Shaping a nanobody against a Cro/CI family transcriptional regulator

The site on this target, a Cro/CI family transcriptional regulator from Actinomycetes, mixes two kinds of chemistry. A tryptophan and a methionine lie among arginines, glutamates and glutamines, so a binder has to cover greasy surface without stranding the polar groups beside it. The structures and outcomes below are all computed, and no affinity measurement backs them.

Target sequence: MKIQWRLRMAAAQREVWTGTELRRLLAEKAGLELSSASVSALFTKEPSQVKMTTLAALCTALDCSPNDLIEVDTTPVERPVAPPRAVADLPKAASAHGRSMPPL

Starting nanobody (VHH): QVQLQESGGGLVQAGGSLRLSCAASGTDFRILMAGWYRQAPGKEREFVAAIDSGGEKNYADSVKGRFTISRDNAKNTVYLQMNSLKPEDTAVYYCAVLVIFEGDGDEEVYWGQGTQVTVSS

Predicted structure:
Amino acid sequence: MKIQWRLRMAAAQREVWTGTELRRLLAEKAGLELSSASVSALFTKEPSQVKMTTLAALCTALDCSPNDLIEVDTTPVERPVAPPRAVADLPKAASAHGRSMPPL
Amino acid sequence: QVQLQESGGGLVQAGGSLRLSCAASGTDFRILMAGWYRQAPGKEREFVAAIDSGGEKNYADSVKGRFTISRDNAKNTVYLQMNSLKPEDTAVYYCAVLVIFEGDGDEEVYWGQGTQVTVSS
Repeated sequence: MKIQWRLRMAAAQREVWTGTELRRLLAEKAGLELSSASVSALFTKEPSQVKMTTLAALCTALDCSPNDLIEVDTTPVERPVAPPRAVADLPKAASAHGRSMPPL
Repeated sequence: QVQLQESGGGLVQAGGSLRLSCAASGTDFRILMAGWYRQAPGKEREFVAAIDSGGEKNYADSVKGRFTISRDNAKNTVYLQMNSLKPEDTAVYYCAVLVIFEGDGDEEVYWGQGTQVTVSS
């Protein structure tokens, strides 16, 4: 699964381009005080995790929903065709008899 | 430093089309993200469209399906193709670009001075 952090695009939609502007909005609208370094990291680095309270504050500051901040690819991975277990290309020690596995 | 030159505005009848251009000039920079905003008389400036460095685009609901943002990285130029124009699209249109400078990696946002679009009914 792949998650895309879209804070910069969501912020641009609200005319917010800089960490200074975002920090001000977080404090004023959401009551969340973050250091300028923490805010800059949200813009410039894709976080591996974010507190739910920070996510809510970002939504409040930017008047957006979580879906504006995060895009998730939920496409299932394609399953590779499994090689036949035990019947094809097995180590010779494992196939002492020519296995005719049930077809299917 | 970077300077923006906007062009392509003007007067058009409802249903018509215009293409806005925003050309960035300067040395040793790349455009990370660009957007268009507009401000009608007596109203707050509002978002129209944005495009990032990967080509992902976002639009205001009021313009989806009618406007297309694009970019030409070789020319450092951002475009807004505006089709099926309505009188409510009348506004001054501003481009904004976020750049990164190749030397120290600083990021900075620049704003155009605005171009008038007037759509008559």

Numbering is sequential along each chain and follows no antibody scheme. At the start, the binder's Met33, Tyr37, Ala96, Leu98 and Val109 surround target Trp17, while its Met33, Asp52 and Asn58 cover target Met9. Binder Arg45, Glu56 and Glu107 form salt bridges with target Glu15, Arg6 and Arg8, respectively. Each step mutates the reference, meaning the best design so far, and is compared with it.

Step 1. Ile51→Ala in CDR2 is predicted not to move binding. Either side chain only grazes target Met9, so the larger one has little to give up. Binder Phe47 loses its contact with target Ala12 at no evident cost, and the starting design remains the reference.

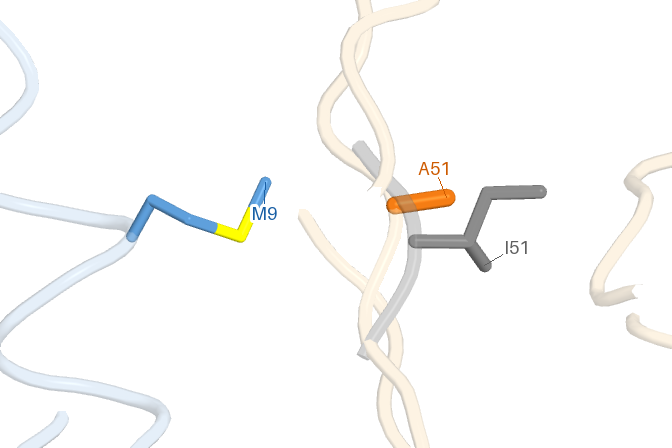
Ile51→Ala beside target Met9, with the old side chain gray, the new one orange and the target's residues blue. Each close-up shows one of several predicted models, with close polar atoms joined by dashes; only those that persist from model to model count as bonds in the text.

Step 2. If Asn58→Glu in CDR2 is made with Leu98→Val and Glu107→Gln in CDR3, predicted binding is far poorer. In the reference, Asn58 touches target Met9 and hydrogen-bonds to Gln13, Leu98 lies against target Arg8 and Trp17, and Glu107 pairs with that arginine. The variant has no reliable bound arrangement, so its contacts are unknown. Losing both hydrophobic bulk and a charge near Arg8 could hurt, but no single mutation can be blamed.

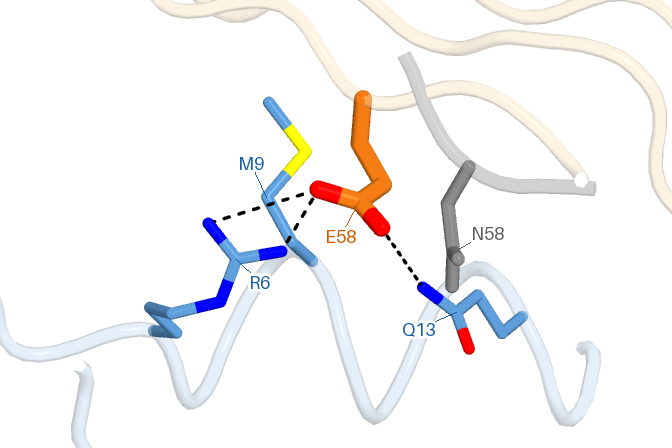
Asn58→Glu with target Arg6, Met9 and Gln13.

Step 3. With Ala50→Met and Asp52→Glu in CDR2 and Glu107→Asp in CDR3, the computed affinity trails that of the reference. Met50 reaches target Met9 and Ala12, and Glu52 stays on Met9, but binder Met33 loses Met9 and binder Phe47 loses Ala12. The methionine may simply displace its neighbors. The shorter Asp107 also gives up the salt bridge to target Arg8, another possible cause.

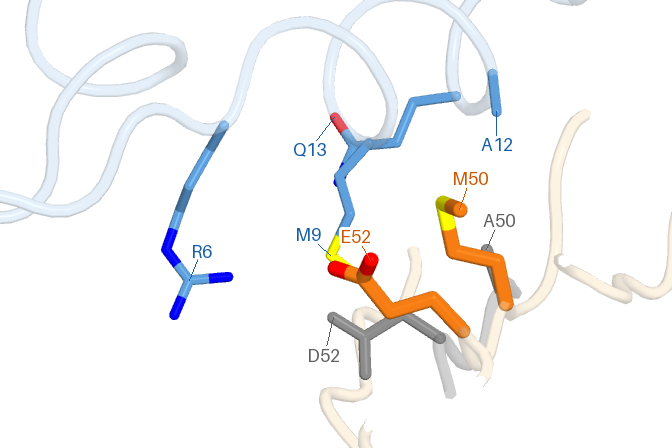
Ala50→Met and Asp52→Glu with target Arg6, Met9, Ala12 and Gln13.

Step 4. Glu56→Tyr, within CDR2, favors binding in the model. The glutamate's salt bridge to target Arg6 gives way to a ring lying against both Arg6 and Met9. Binder Asp52 takes over the pairing with Arg6, and binder Ala50 settles onto Met9. The likely benefit is added packing while the arginine still has a countercharge. Tyr56 is carried forward.

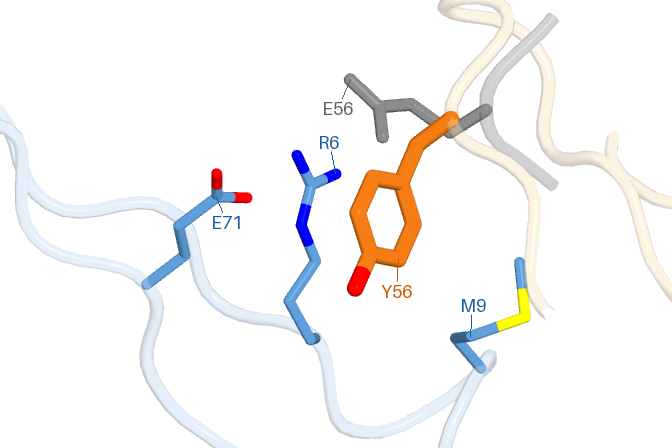
Glu56→Tyr with target Arg6, Met9 and Glu71.

Step 5. According to the structural model, Tyr56→Trp decreases binding. The indole keeps contact with target Arg6 and extends to Gln4 and Glu71, but it leaves Met9. The larger ring may fit less well here, trading a hydrophobic partner for polar ones. Tyrosine stays.

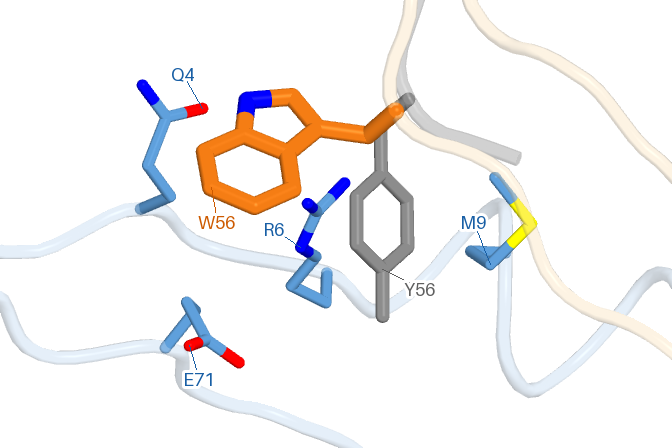
Tyr56→Trp with target Gln4, Arg6, Met9 and Glu71.

Step 6. After Lys57→Thr in CDR2, the predicted affinity is about the same. Lysine has no lasting contact with the target and threonine only brushes its Met9, so neither side chain seems to contribute much. The reference keeps Lys57.

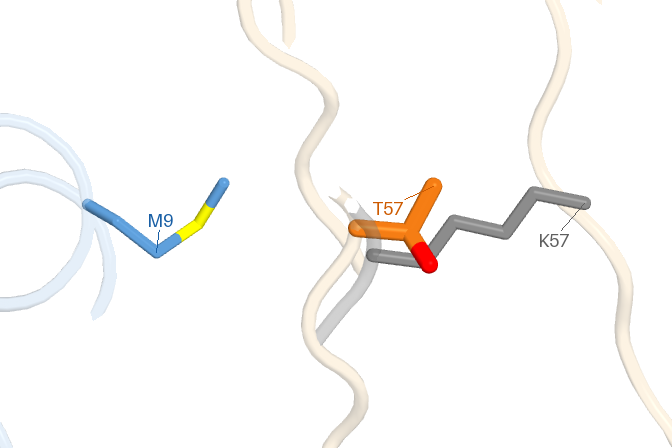
Lys57→Thr with target Met9.

Step 7. Glu108→Asp in CDR3 makes little difference to computed binding. Neither residue engages the target steadily, and shortening the side chain preserves its charge. The mutation is not retained.

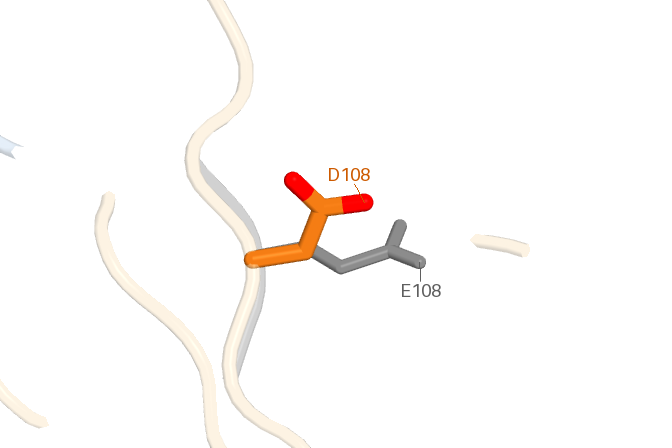
Glu108→Asp, with no target residue near enough to draw.

Step 8. If Met33→Gly and Ala34→Gly in CDR1 are made with Gly54→Asp in CDR2, binding is expected to be better. Met33 lies against target Arg8, Met9 and Trp17, whereas Gly33 hardly reaches Trp17. Position 34 remains marginal, and Asp54 just approaches target Arg6. Elsewhere, binder Ala50, Asp52 and Val109 gain packing against target Trp17, Met9 and Thr18, respectively, while binder Tyr37 loses its packing on Trp17 and binder Asn58 slips from Met9 and Gln13. Removing the methionine may let the surfaces settle differently, though its effect is not isolated. All three mutations enter the reference.

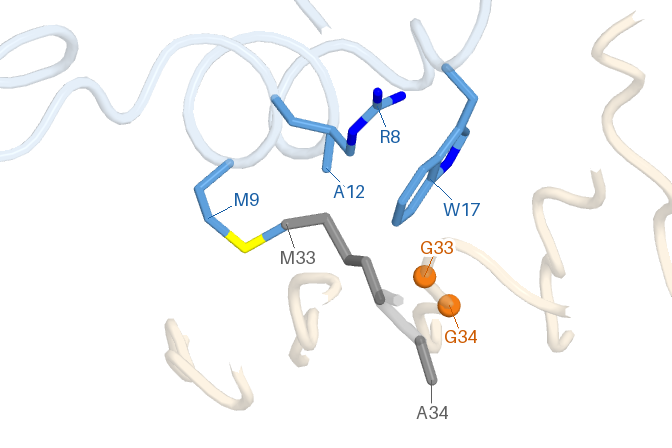
Met33→Gly and Ala34→Gly with target Arg8, Met9, Ala12 and Trp17.

Step 9. The modelled affinity conferred by Leu32→Val in CDR1 with Asp54→Ser and Tyr56→Pro in CDR2 roughly equals that of the reference. Val32 skims target Arg8, Ser54 makes no steady contact, and proline gives up most of the tyrosine's packing on target Arg6, Met9 and Glu71. Binder Asp52, Ala96 and Leu98 also lose contacts. New hydrogen bonds may compensate, running from the binder's Lys57 backbone to Arg6 and from its Asn58 to the Met9 backbone. The reference stands.

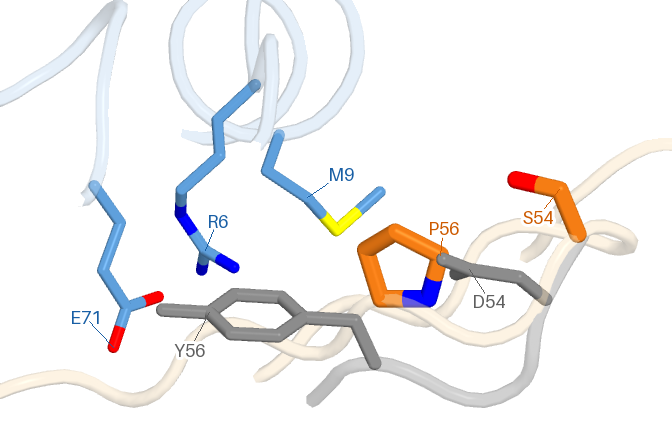
Tyr56→Pro and Asp54→Ser with target Arg6, Met9 and Glu71.

Step 10. Asp106→Glu, within CDR3, has an essentially neutral influence on predicted binding. The charge is conserved and neither side chain finds a stable partner on the target, so Asp106 stays.

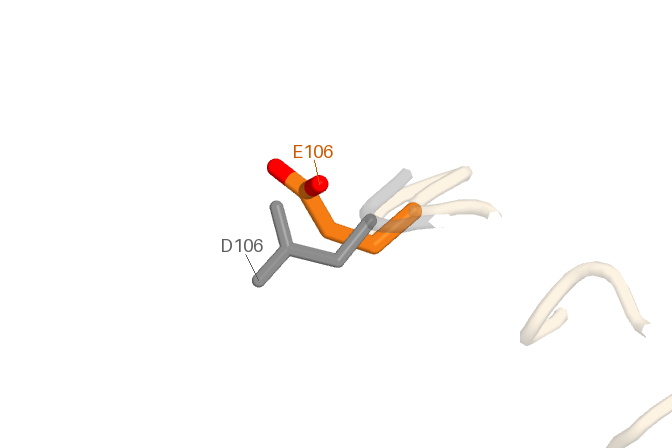
Asp106→Glu, with no target residue close enough to show.

Step 11. According to the model, Gly103→Asp in CDR3 leaves binding about where it was. This position has no persistent target contact before or after, which probably explains why it accepts an added charge. The reference is unchanged.

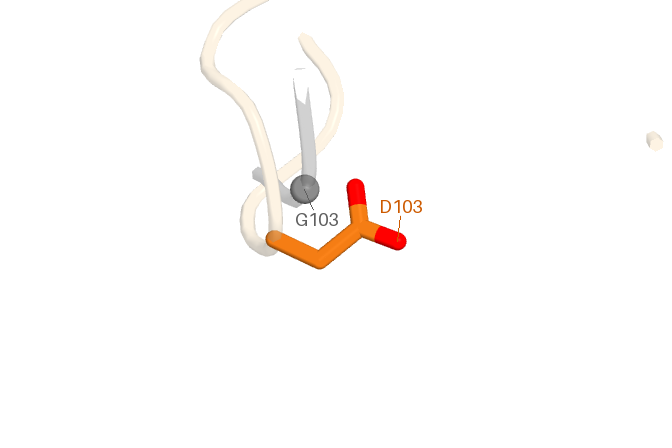
Gly103→Asp, with no target residue within drawing range.

Step 12. After Ile51→Met and Asp54→Ile in CDR2, the computed affinity is much the same. Met51 only grazes target Met9 and Trp17, and Ile54 loses the aspartate's faint contact with target Arg6. Binder Tyr56 shifts from Met9 to target Gln4, while the binder's Asn58 and Lys57 backbone hydrogen-bond to Arg6. These exchanges appear to cancel, and neither mutation is kept.

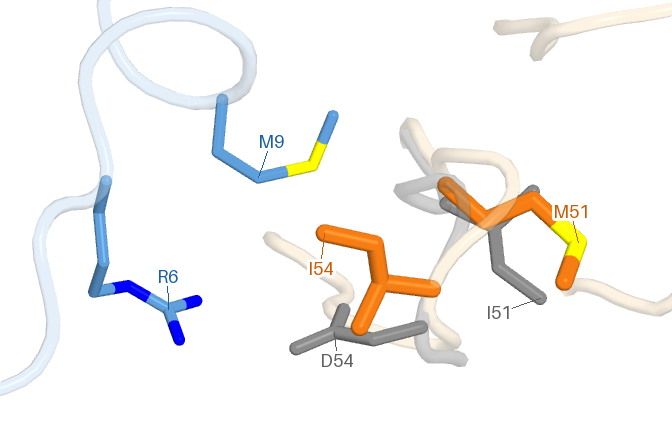
Ile51→Met and Asp54→Ile with target Arg6 and Met9.

Step 13. Gly34→Ile in CDR1 doesn't appreciably move predicted binding. Like glycine, isoleucine scarcely meets target Trp17. Binder Leu32 gains target Arg8 and Thr44, and Trp17 regains packing from binder Tyr37 while losing it from Ala50. Gly34 stays, although this result suggests that its small size is not what matters in step 8.

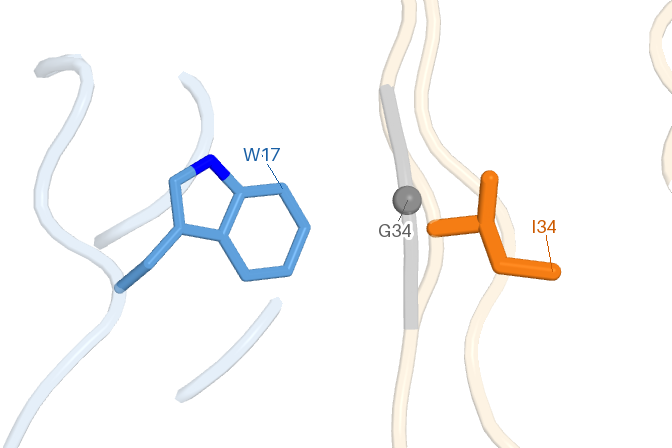
Gly34→Ile with target Trp17.

Step 14. If Gly34→Arg in CDR1 and Ile51→Asn in CDR2 are made, binding is expected to be comparable. The two positions remain at the fringes of target Trp17 and Met9, respectively, and binder Ala50 loses Trp17. Tolerance of such different chemistry suggests that neither side chain points into the interface. Neither change is carried forward.

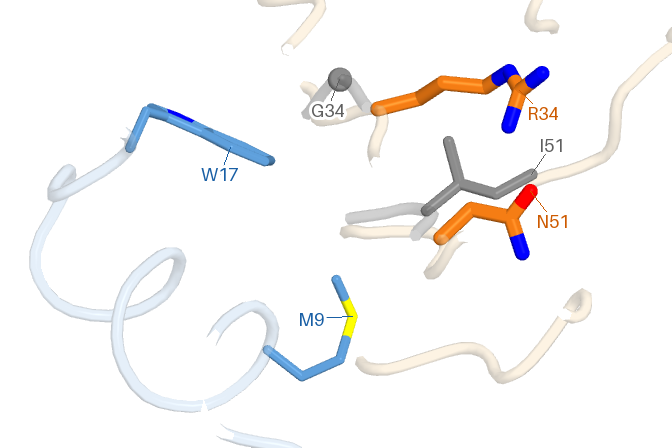
Ile51→Asn and Gly34→Arg with target Met9 and Trp17.

Step 15. With Leu32→Glu and Gly35→Thr in CDR1 and Ile51→Leu in CDR2, the predicted affinity falls far behind that of the reference. No dependable complex emerges, so new contacts cannot explain the loss. In the reference, Leu32 has no steady contact, Gly35 lies at the edge of target Trp17, and Ile51 grazes target Met9. Position 51 has been permissive, leaving crowding at 35 or the new charge at 32 as likelier causes.

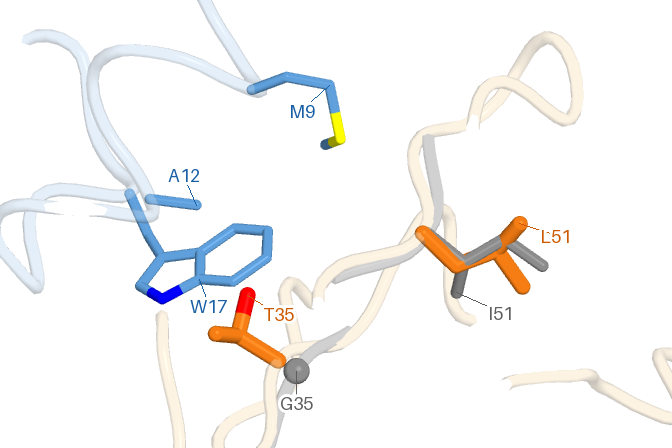
Gly35→Thr and Ile51→Leu, laid onto the reference pose, with target Met9, Ala12 and Trp17.

Step 16. Asp54→Tyr, within CDR2, is about neutral for modelled binding. The ring leaves target Arg6 and rests on target Glu46. Binder Tyr56 hydrogen-bonds to Glu46 and gains target Gln4 but loses Met9, and the binder's Lys57 backbone bonds to Arg6. The interface rearranges without evident net gain, so Asp54 stays.

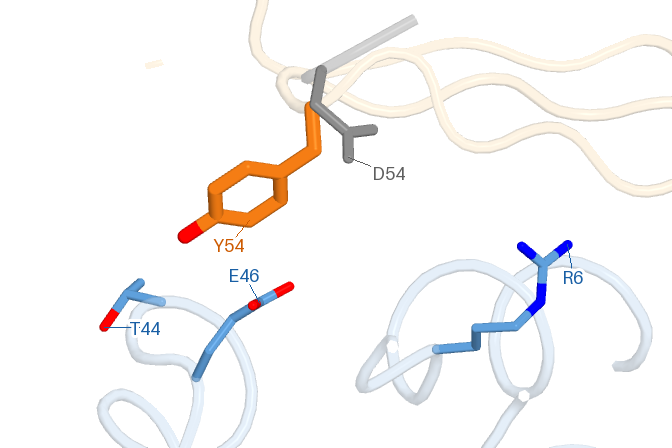
Asp54→Tyr with target Arg6, Thr44 and Glu46.

Step 17. According to the structural model, Gly35→Val in CDR1 with Tyr56→Glu in CDR2 decreases binding sharply. The variant cannot be placed reliably on the target. It lacks the ring that covers target Arg6, Met9 and Glu71, yet the starting design docks with Glu56. Suspicion therefore falls on a branched side chain at 35, near target Trp17, although that mutation is not tested alone.

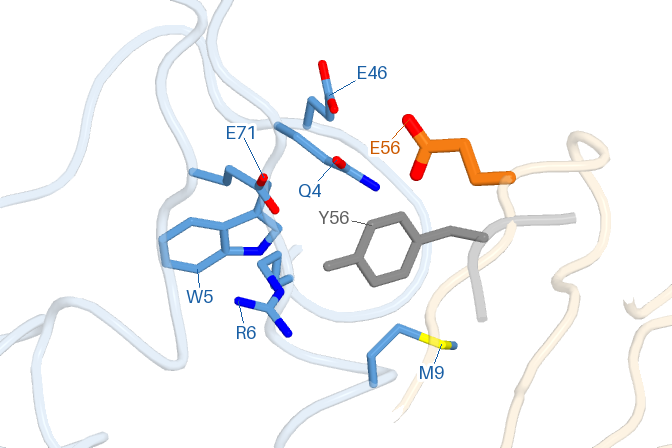
Tyr56→Glu with nearby target residues, including Arg6, Met9 and Glu71.

Step 18. After Asn58→Leu in CDR2 and Val109→Ala in CDR3, the predicted affinity is higher. Asn58 by now only brushes target Met9 and Gln13, whereas leucine rests against both, as suits a nonpolar side chain next to methionine. Ala109 keeps target Trp17 and releases Thr18. Binder Ser53 gains a hydrogen bond to target Arg8, binder Leu32 reaches target Thr44, and binder Tyr37 again packs against Trp17. In exchange, binder Ala50 leaves Trp17 and binder Trp111 leaves target Glu15. Either mutation or both may be responsible, and both are kept.

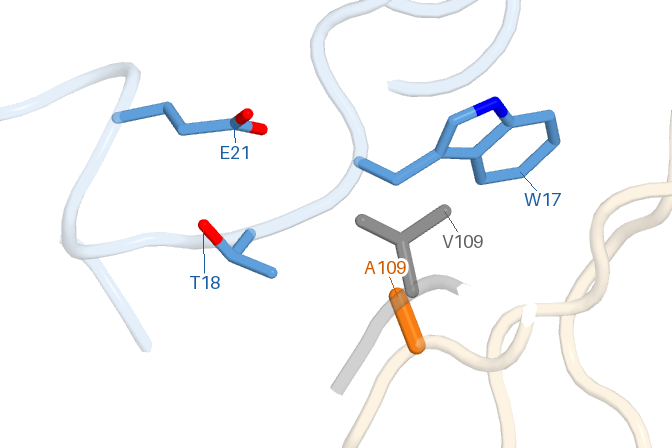
Val109→Ala with target Trp17, Thr18 and Glu21.

Step 19. Ala50→Leu in CDR2 with Leu98→Asp in CDR3 is predicted to impair binding greatly. Leu50 extends beyond target Met9 to Ala12, Gln13 and Trp17. Asp98 forms a salt bridge with target Arg8 and still touches Trp17, but loses target Phe43. The binder's Leu32, Phe47 and Ser53 also lose their respective contacts with target Thr44, Ala12 and Arg8. Burying a carboxylate beside an indole may cost more than the salt bridge repays, and Leu50 may crowd its neighbors. Both are dropped.

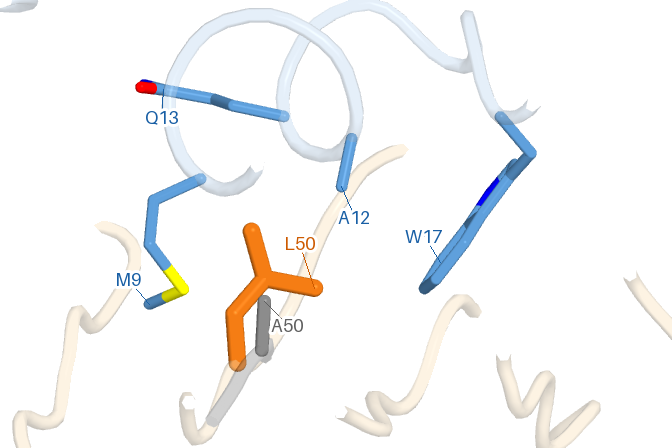
Ala50→Leu with target Met9, Ala12, Gln13 and Trp17.

The best design overall comes from step 18 and carries Met33→Gly, Ala34→Gly, Gly54→Asp, Glu56→Tyr, Asn58→Leu and Val109→Ala. Its interface is modelled with confidence, and its predicted binding is far better than that of the starting design.

Final sequence: QVQLQESGGGLVQAGGSLRLSCAASGTDFRILGGGWYRQAPGKEREFVAAIDSDGYKLYADSVKGRFTISRDNAKNTVYLQMNSLKPEDTAVYYCAVLVIFEGDGDEEAYWGQGTQVTVSS

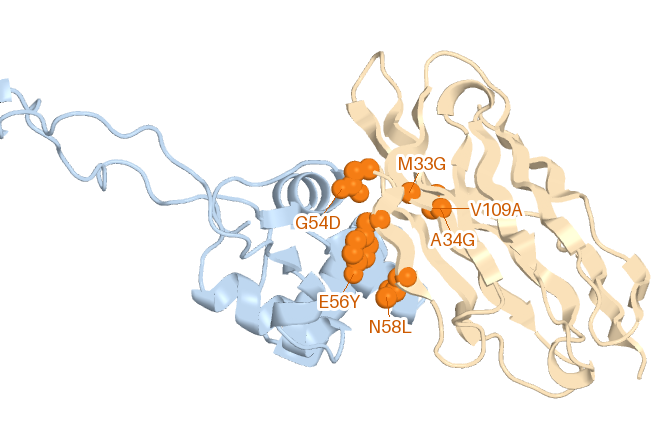
The whole final complex, with the target pale blue, the binder pale orange and the side chains that differ from the start as orange spheres.

The predictions favor a largely nonpolar enclosure for target Trp17, built from binder Tyr37, Ala96, Leu98, Ala109 and Trp111. Target Met9 is covered by binder Ala50, Asp52, Tyr56 and Leu58. Tyrosine at 56 is the only gain traced to a single mutation, outdoing glutamate and tryptophan, although proline is tolerated alongside other changes. Gly33, Leu58 and Ala109 are favored as parts of combinations.

Around that core, the favored design gives the polar residues partners. Binder Asp52 pairs with target Arg6 and Arg8, helped by Asp54 and Ser53, while binder Glu107 hydrogen-bonds to target Ser40 and joins Leu32 and Ile100 against target Thr44. In the framework, Arg45 pairs with target Glu15, Tyr37 hydrogen-bonds to target Trp17 and the Ala12 backbone, and Phe47 covers target Ala12 and Gln13, though none of these three is varied.

Binder positions 34, 51, 54, 57, 103, 106 and 108 accept substitutions with little predicted effect. The changes to avoid, on the evidence of combined mutations only, are a branched residue in place of Gly35, a bulky one in place of Ala50, and a shorter or charged one in place of Leu98.